# Mutational analysis of a nanobody designed against a bacterial UspA domain

The starting design is a nanobody modelled against a bacterial UspA domain-containing protein. Its CDR3 lies along a target strand and the neighbouring helix, while CDR1, CDR2 and the framework mainly meet nearby loops.

Target: MKILVGYDGSKVAEEAVKLAQKHGHAFKAEIYILTSLMQSPTLKKEDIDKAESKLEKLRTAFKIDDIPCETQASVNFQSPGEHLVYYAKDNNIDEIIIGVRRRSKVGKMVFGSTAQYVILEAPCPVLAVK

Starting design: QVQLQESGGGLVQPGGSLRLSCSASGSTFGVTIMGWYRQALGKQRELVANIDINGNTLYIDSVKGRFTISRDNAKNMVYLQMNSLKPEDTAVYFCNAIYQNLRPRSKIEDYWGQGTQVTVSS

Computed backbone of the complex, before any changes:
Amino acid sequence: MKILVGYDGSKVAEEAVKLAQKHGHAFKAEIYILTSLMQSPTLKKEDIDKAESKLEKLRTAFKIDDIPCETQASVNFQSPGEHLVYYAKDNNIDEIIIGVRRRSKVGKMVFGSTAQYVILEAPCPVLAVK
Amino acid sequence: QVQLQESGGGLVQPGGSLRLSCSASGSTFGVTIMGWYRQALGKQRELVANIDINGNTLYIDSVKGRFTISRDNAKNMVYLQMNSLKPEDTAVYFCNAIYQNLRPRSKIEDYWGQGTQVTVSS
């Protein structure tokens, strides 16, 4: 079983990682953690370094728990959601776990653009974590 | 591991044109994004334009329609055609390359050239 986690360093992304750890144990799954950095005028070297450092800490934590884990950071012109879906197709991912946040008080269902795209376009089941 | 060499900077009058060139050498297989940043005196370095290996481009708003980025993958070259130059385009222009090795473990490195001065004055 292959589980993909979308990770942007947010609190909800940390909750998604915790769920992936539980599923890694329960299903003896292989864990894939992806940070997609969208190319933009404001993207800095520091943002890249922080992403890689956080992913290395996660890889180490999963290795200590004896759970197979691969991590990837990449800089892309495509959106994080598009990248997650593309990665899931290319790697035969069985389950995607993503963190979701409530946006504003406007009274409608509020997913970020990444979560909305992944839920609608993923080739496999998607678990959304609050 | 990747070395970048800029050329084409200089002094030009407002409304004029310049073409910047950047060659990449060394371990260039993993270079997926190349582009140009600029730094004006007393300001932070800012992106001007980027291009990936597939030809997708990104420009900042202040240069759209005036600057064109292009890439020759066979020669590991990136070019910036700068038309309708304005005094506010005066800066040191730096070539940038983003190296991404995605396997067996992802690694992102960025590389910078020495910079080339572009001066737009009457």

Numbering is sequential along each chain and follows no antibody scheme. Binder I33, D52 and N56 gather around target F77, binder L47, L58 and I60 cover target P41, and binder I108 sits between the helix and strand. All structures and changes in binding described here come from prediction, not experiment. Each round mutates the parent sequence, the best binder up to that point.

Round 1. I33V shortens a CDR1 side chain that rests on target V75 and F77. The variant underperforms greatly in silico and has no reliable pose. The loss of a single carbon may be enough to loosen this hydrophobic contact.

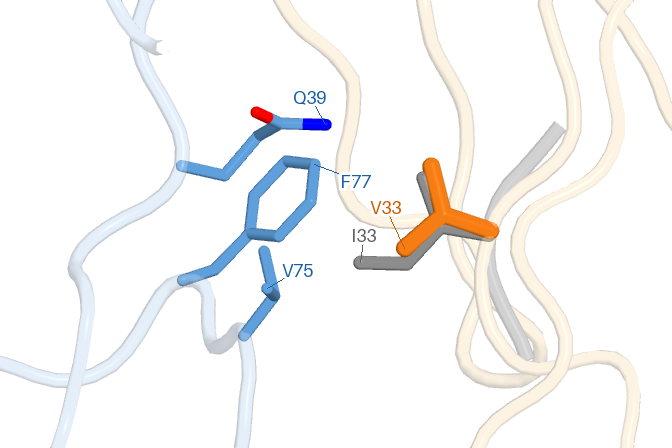
I33V near target Q39, V75 and F77, with the old side chain gray, the new one orange and target residues blue. In every panel, a dashed line is a polar contact in that particular model; some don't hold up in repeat predictions, and the text doesn't count them.

Round 2. I98S replaces a CDR3 isoleucine that only grazes target Q39. Predicted binding is much weaker, with no dependable placement. So slight a contact does not explain this; the isoleucine may support the binder's own loop.

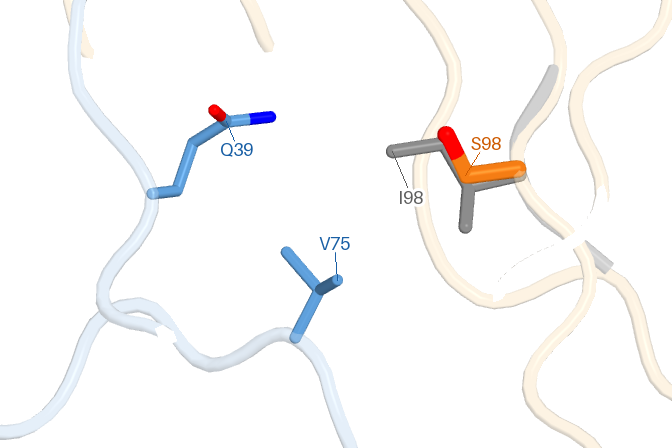
I98S, overlaid on the parent pose, near target Q39 and V75.

Round 3. N56D puts a negative charge where CDR2 lies against target F77. The variant underperforms in silico and its pose is uncertain. A carboxylate is probably costly to desolvate beside an aromatic ring and binder D52.

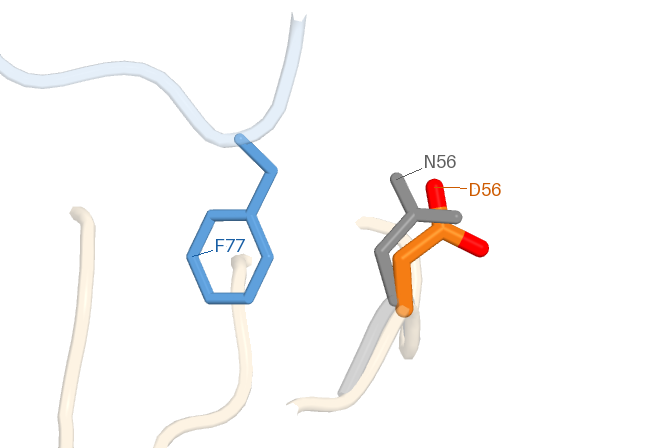
N56D, overlaid on the parent pose, beside target F77.

Round 4. I33P alters the contact with target V75 and F77, while N50K lengthens a CDR2 residue that skims target Q39 and F77. The pair is predicted to bind far more weakly. No clear pose emerges; proline could distort CDR1, or lysine could crowd the interface.

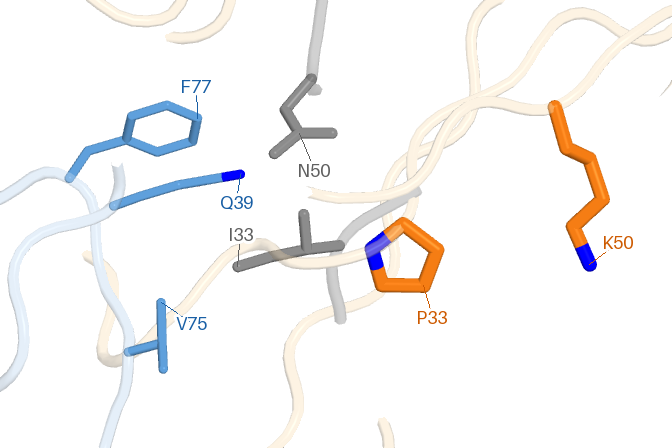
I33P and N50K near target Q39, V75 and F77.

Round 5. S106R and I108F enlarge two CDR3 residues. The serine hydrogen-bonds to the backbone of target T71 and A73 and touches Q72; the isoleucine nestles among target I48, E52, A73 and S74. The variant underperforms severely in silico and cannot be placed reliably. Excess bulk at either site is plausible.

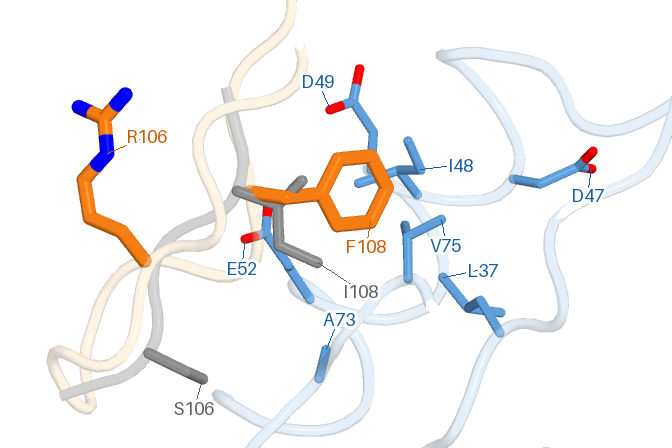
S106R and I108F, overlaid on the parent pose, near target I48, E52, A73 and V75.

Round 6. I108N alone makes the residue between the target helix and strand polar. Binding is predicted to be much weaker, and the pose is unresolved. Because the two side chains are similar in size, hydrophobic character probably matters here.

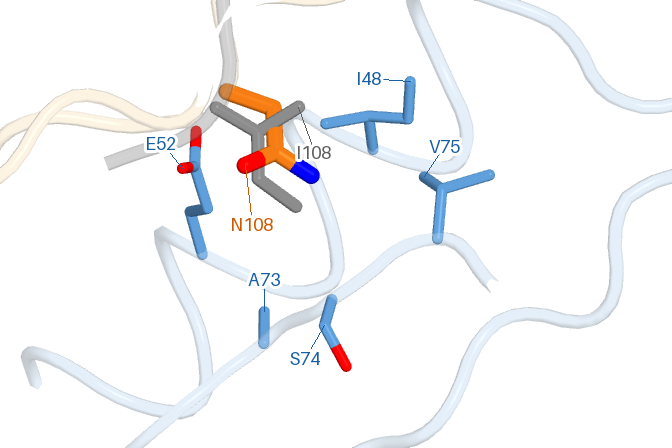
I108N, overlaid on the parent pose, among target I48, E52, A73, S74 and V75.

Round 7. D52G removes a CDR2 side chain from target F77, and I108S shrinks the one between helix and strand. The combination underperforms in silico, without a trustworthy pose. Lost packing at either position could be responsible.

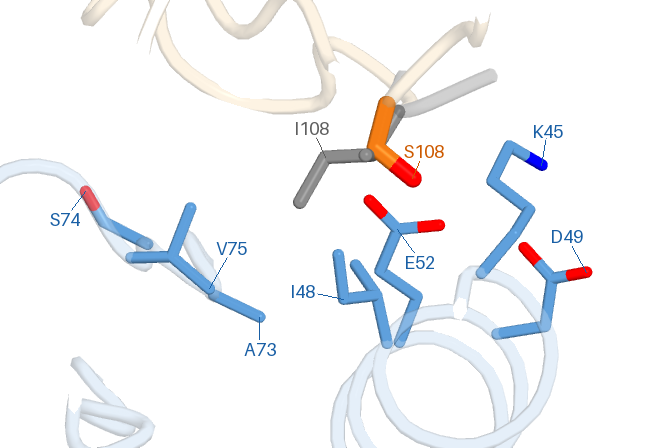
I108S among target I48, E52, A73, S74 and V75.

Round 8. T57S trims a CDR2 residue at the fringe of target F77, and S106A removes the hydroxyl bonded to target T71 and A73. The variant outperforms in silico and becomes the parent sequence. Binder A106 only brushes target E52, but binder L102 trades packing on target Q72 for a backbone hydrogen bond, and binder P104 reaches target E70. Binder R105 loses its salt bridge to target E56. CDR3 may settle more favourably, although neither mutation is tested alone.

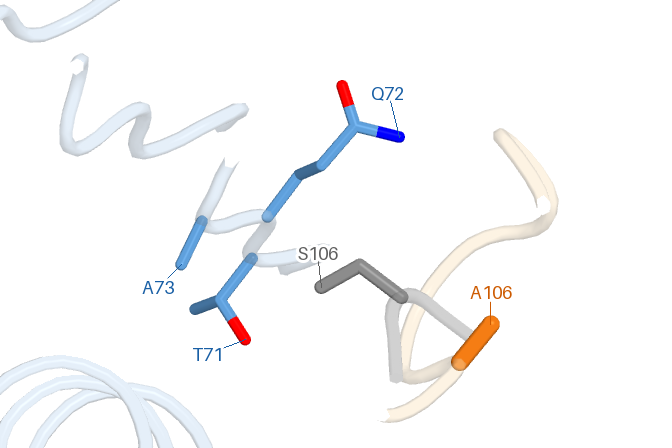
S106A beside target T71, Q72 and A73.

Round 9. N56I makes a side chain touching target F77 hydrophobic. This design is predicted to bind more weakly. Isoleucine still meets the ring, so the contacts do not explain why asparagine is preferred.

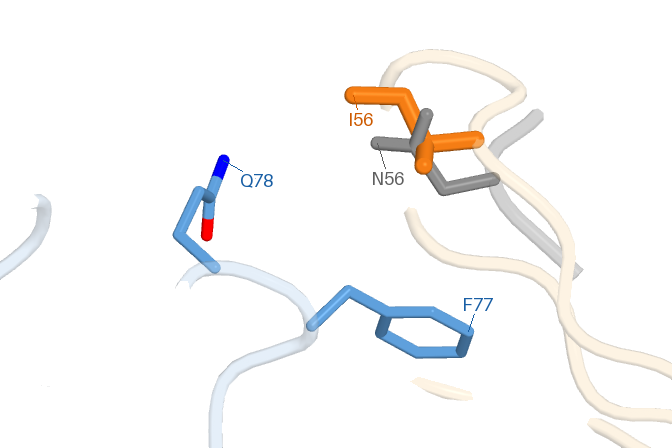
N56I beside target F77 and Q78.

Round 10. N50S shortens a CDR2 residue that now leans on target F77. Predicted binding tightens, and the mutation is carried forward. Serine sits against target Q39 and hydrogen-bonds to it, while binder Q100 and K107 gain contact with target S74 and E52, respectively. A small hydroxyl side chain appears to suit the glutamine's amide.

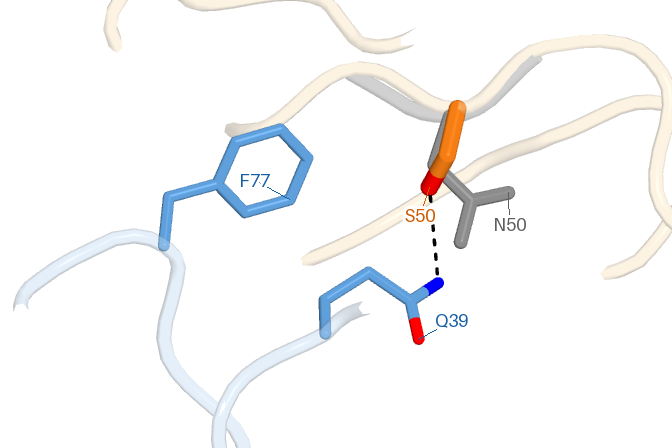
N50S near target Q39 and F77.

Round 11. S57T restores threonine at the edge of target F77. R105G removes a CDR3 arginine that lies against like-charged target R59, forms a salt bridge with target E70 and shares a backbone hydrogen bond with target T71. The variant performs comparably in silico, and the parent sequence stays. Glycine scarcely reaches T71; relief of repulsion may offset the lost contacts.

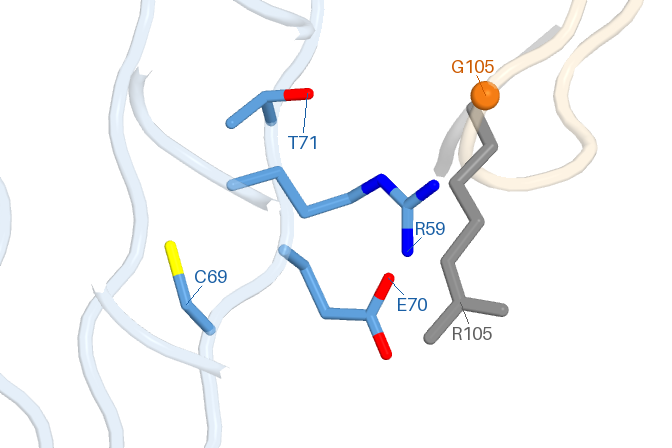
R105G near target R59, E70 and T71.

Round 12. I108W places a large ring system where isoleucine meets target I48, E52, A73 and S74. It underperforms by a wide margin in silico, leaving no credible pose. The site probably limits size as well as polarity.

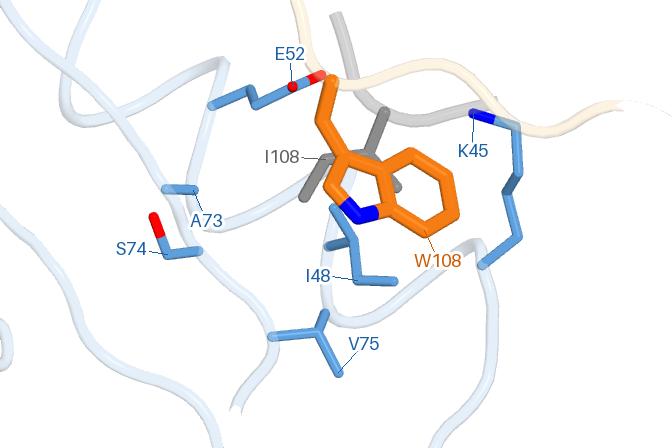
I108W among target K45, I48, E52, A73, S74 and V75.

Round 13. S57G strips a side chain marginal to target F77, and I108D replaces the isoleucine against the helix and strand with an acid. Much weaker binding is predicted, with no settled placement. Burying a carboxylate near target E52 is a likely cause, though glycine may contribute.

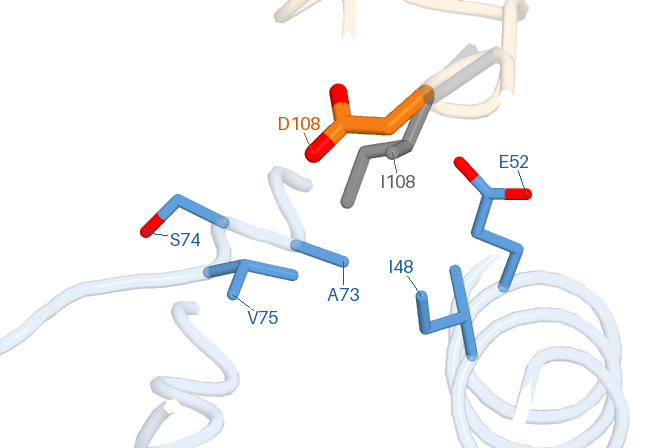
I108D, overlaid on the parent pose, among target I48, E52, A73, S74 and V75.

Round 14. L102F enlarges a CDR3 residue whose backbone bonds to target Q72, and R105K replaces the arginine contacting target R59, E70 and T71. Predicted binding is essentially unchanged, and neither is kept. Phenylalanine adds packing against target Q72 and S74, but binder Q100 leaves S74, and lysine retains only its proximity to R59. Gains and losses may cancel.

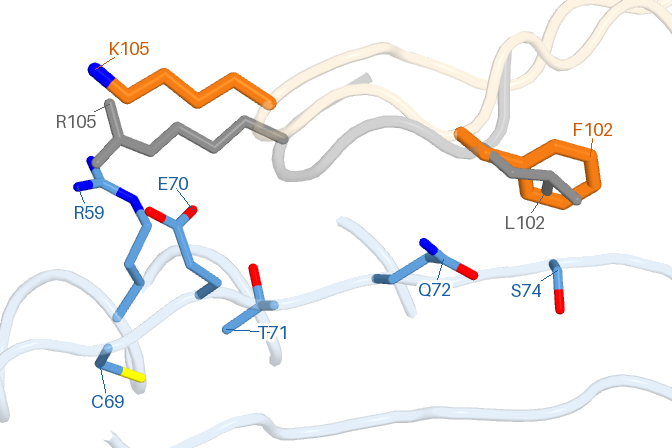
L102F and R105K near target R59, E70, T71, Q72 and S74.

Round 15. S50N reverses the change that bonds to target Q39, and P104R replaces the CDR3 proline resting on target E70. Together they underperform in silico. Asparagine hardly engages target Q39 or F77, arginine finds no lasting partner, and binder R105 loses its backbone bond to target T71. The result agrees with round 10, although losing proline's rigidity may also matter.

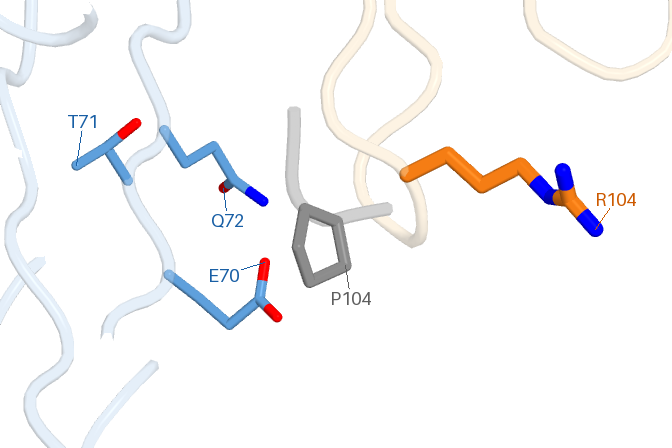
P104R near target E70, T71 and Q72.

Round 16. Y99S changes a CDR3 residue with no consistent target contact, and D110F replaces an aspartate that initially forms a salt bridge with target K45 but now simply rests against it. The variant is predicted to bind more tightly and becomes the parent sequence. Serine remains unengaged, whereas phenylalanine covers target K45 and I48. Broader nonpolar packing on the helix is a plausible reason, but an indirect effect of Y99S cannot be excluded.

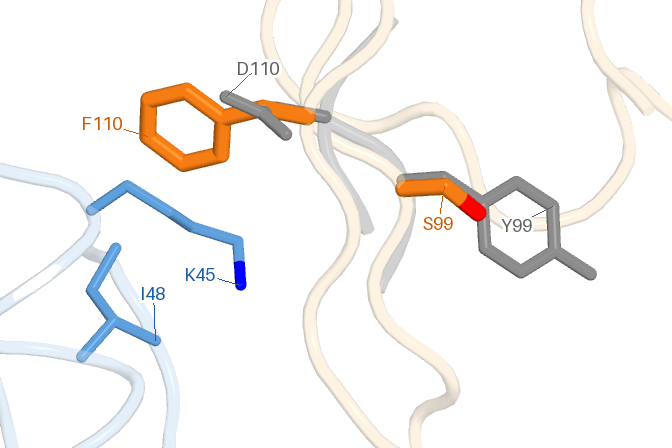
Y99S and D110F with target K45 and I48.

Round 17. S50F puts a ring in place of the serine bonded to target Q39, and F110D removes the ring lying on target K45 and I48. The variant underperforms heavily in silico and lacks a well-defined pose. Crowding near Q39 and lost helix packing could both contribute.

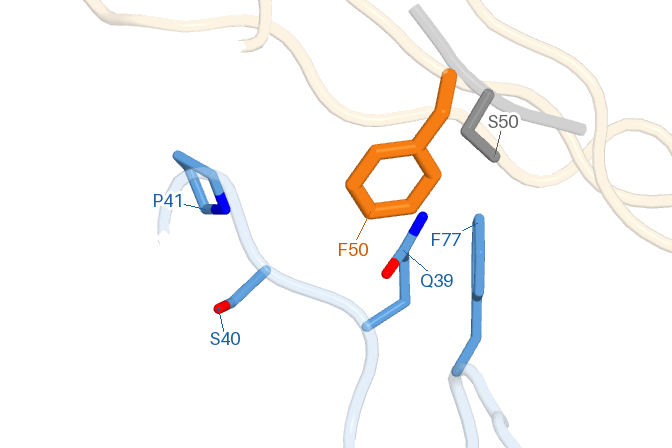
S50F near target Q39, S40, P41 and F77.

The best design is that of round 16. It carries N50S, T57S, Y99S, S106A and D110F, has a confidently predicted interface, and far outperforms the start in silico.

Final design: QVQLQESGGGLVQPGGSLRLSCSASGSTFGVTIMGWYRQALGKQRELVASIDINGNSLYIDSVKGRFTISRDNAKNMVYLQMNSLKPEDTAVYFCNAISQNLRPRAKIEFYWGQGTQVTVSS

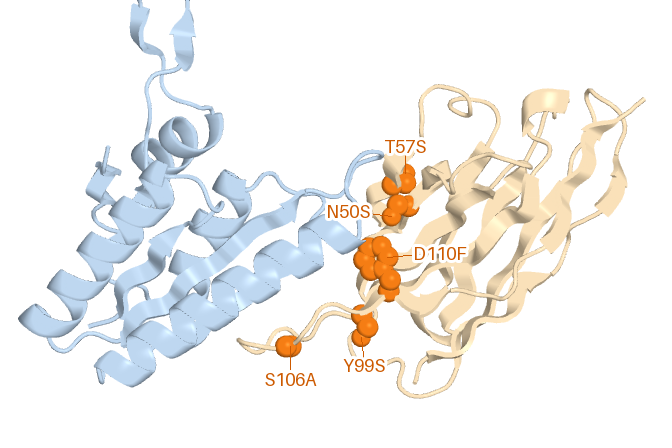
The final complex, with the target pale blue, the binder pale orange and side chains that differ from the start as orange spheres.

Against the target's helix and strand, the predictions favour a medium-sized aliphatic residue at binder position 108: every variant with an aromatic, polar or charged replacement for isoleucine underperforms. They also favour F110 over target K45 and I48, and a small A106, although each arrives with a second mutation. Binder Q100 hydrogen-bonds to the backbone of target V75 and binder P104 rests on target E70, while positions 57, 102 and 105 appear more tolerant.

At the target's loops, the predictions favour keeping binder I33, D52 and N56 around F77, with a small hydrogen-bonding serine at position 50 facing Q39. Framework L47 and I60 cover target P41 but remain untested. The changes to avoid, on this computed evidence, are shortening I33, replacing I98 with serine, putting aspartate or isoleucine at 56, adding bulk at 50, and altering the size or polarity of I108.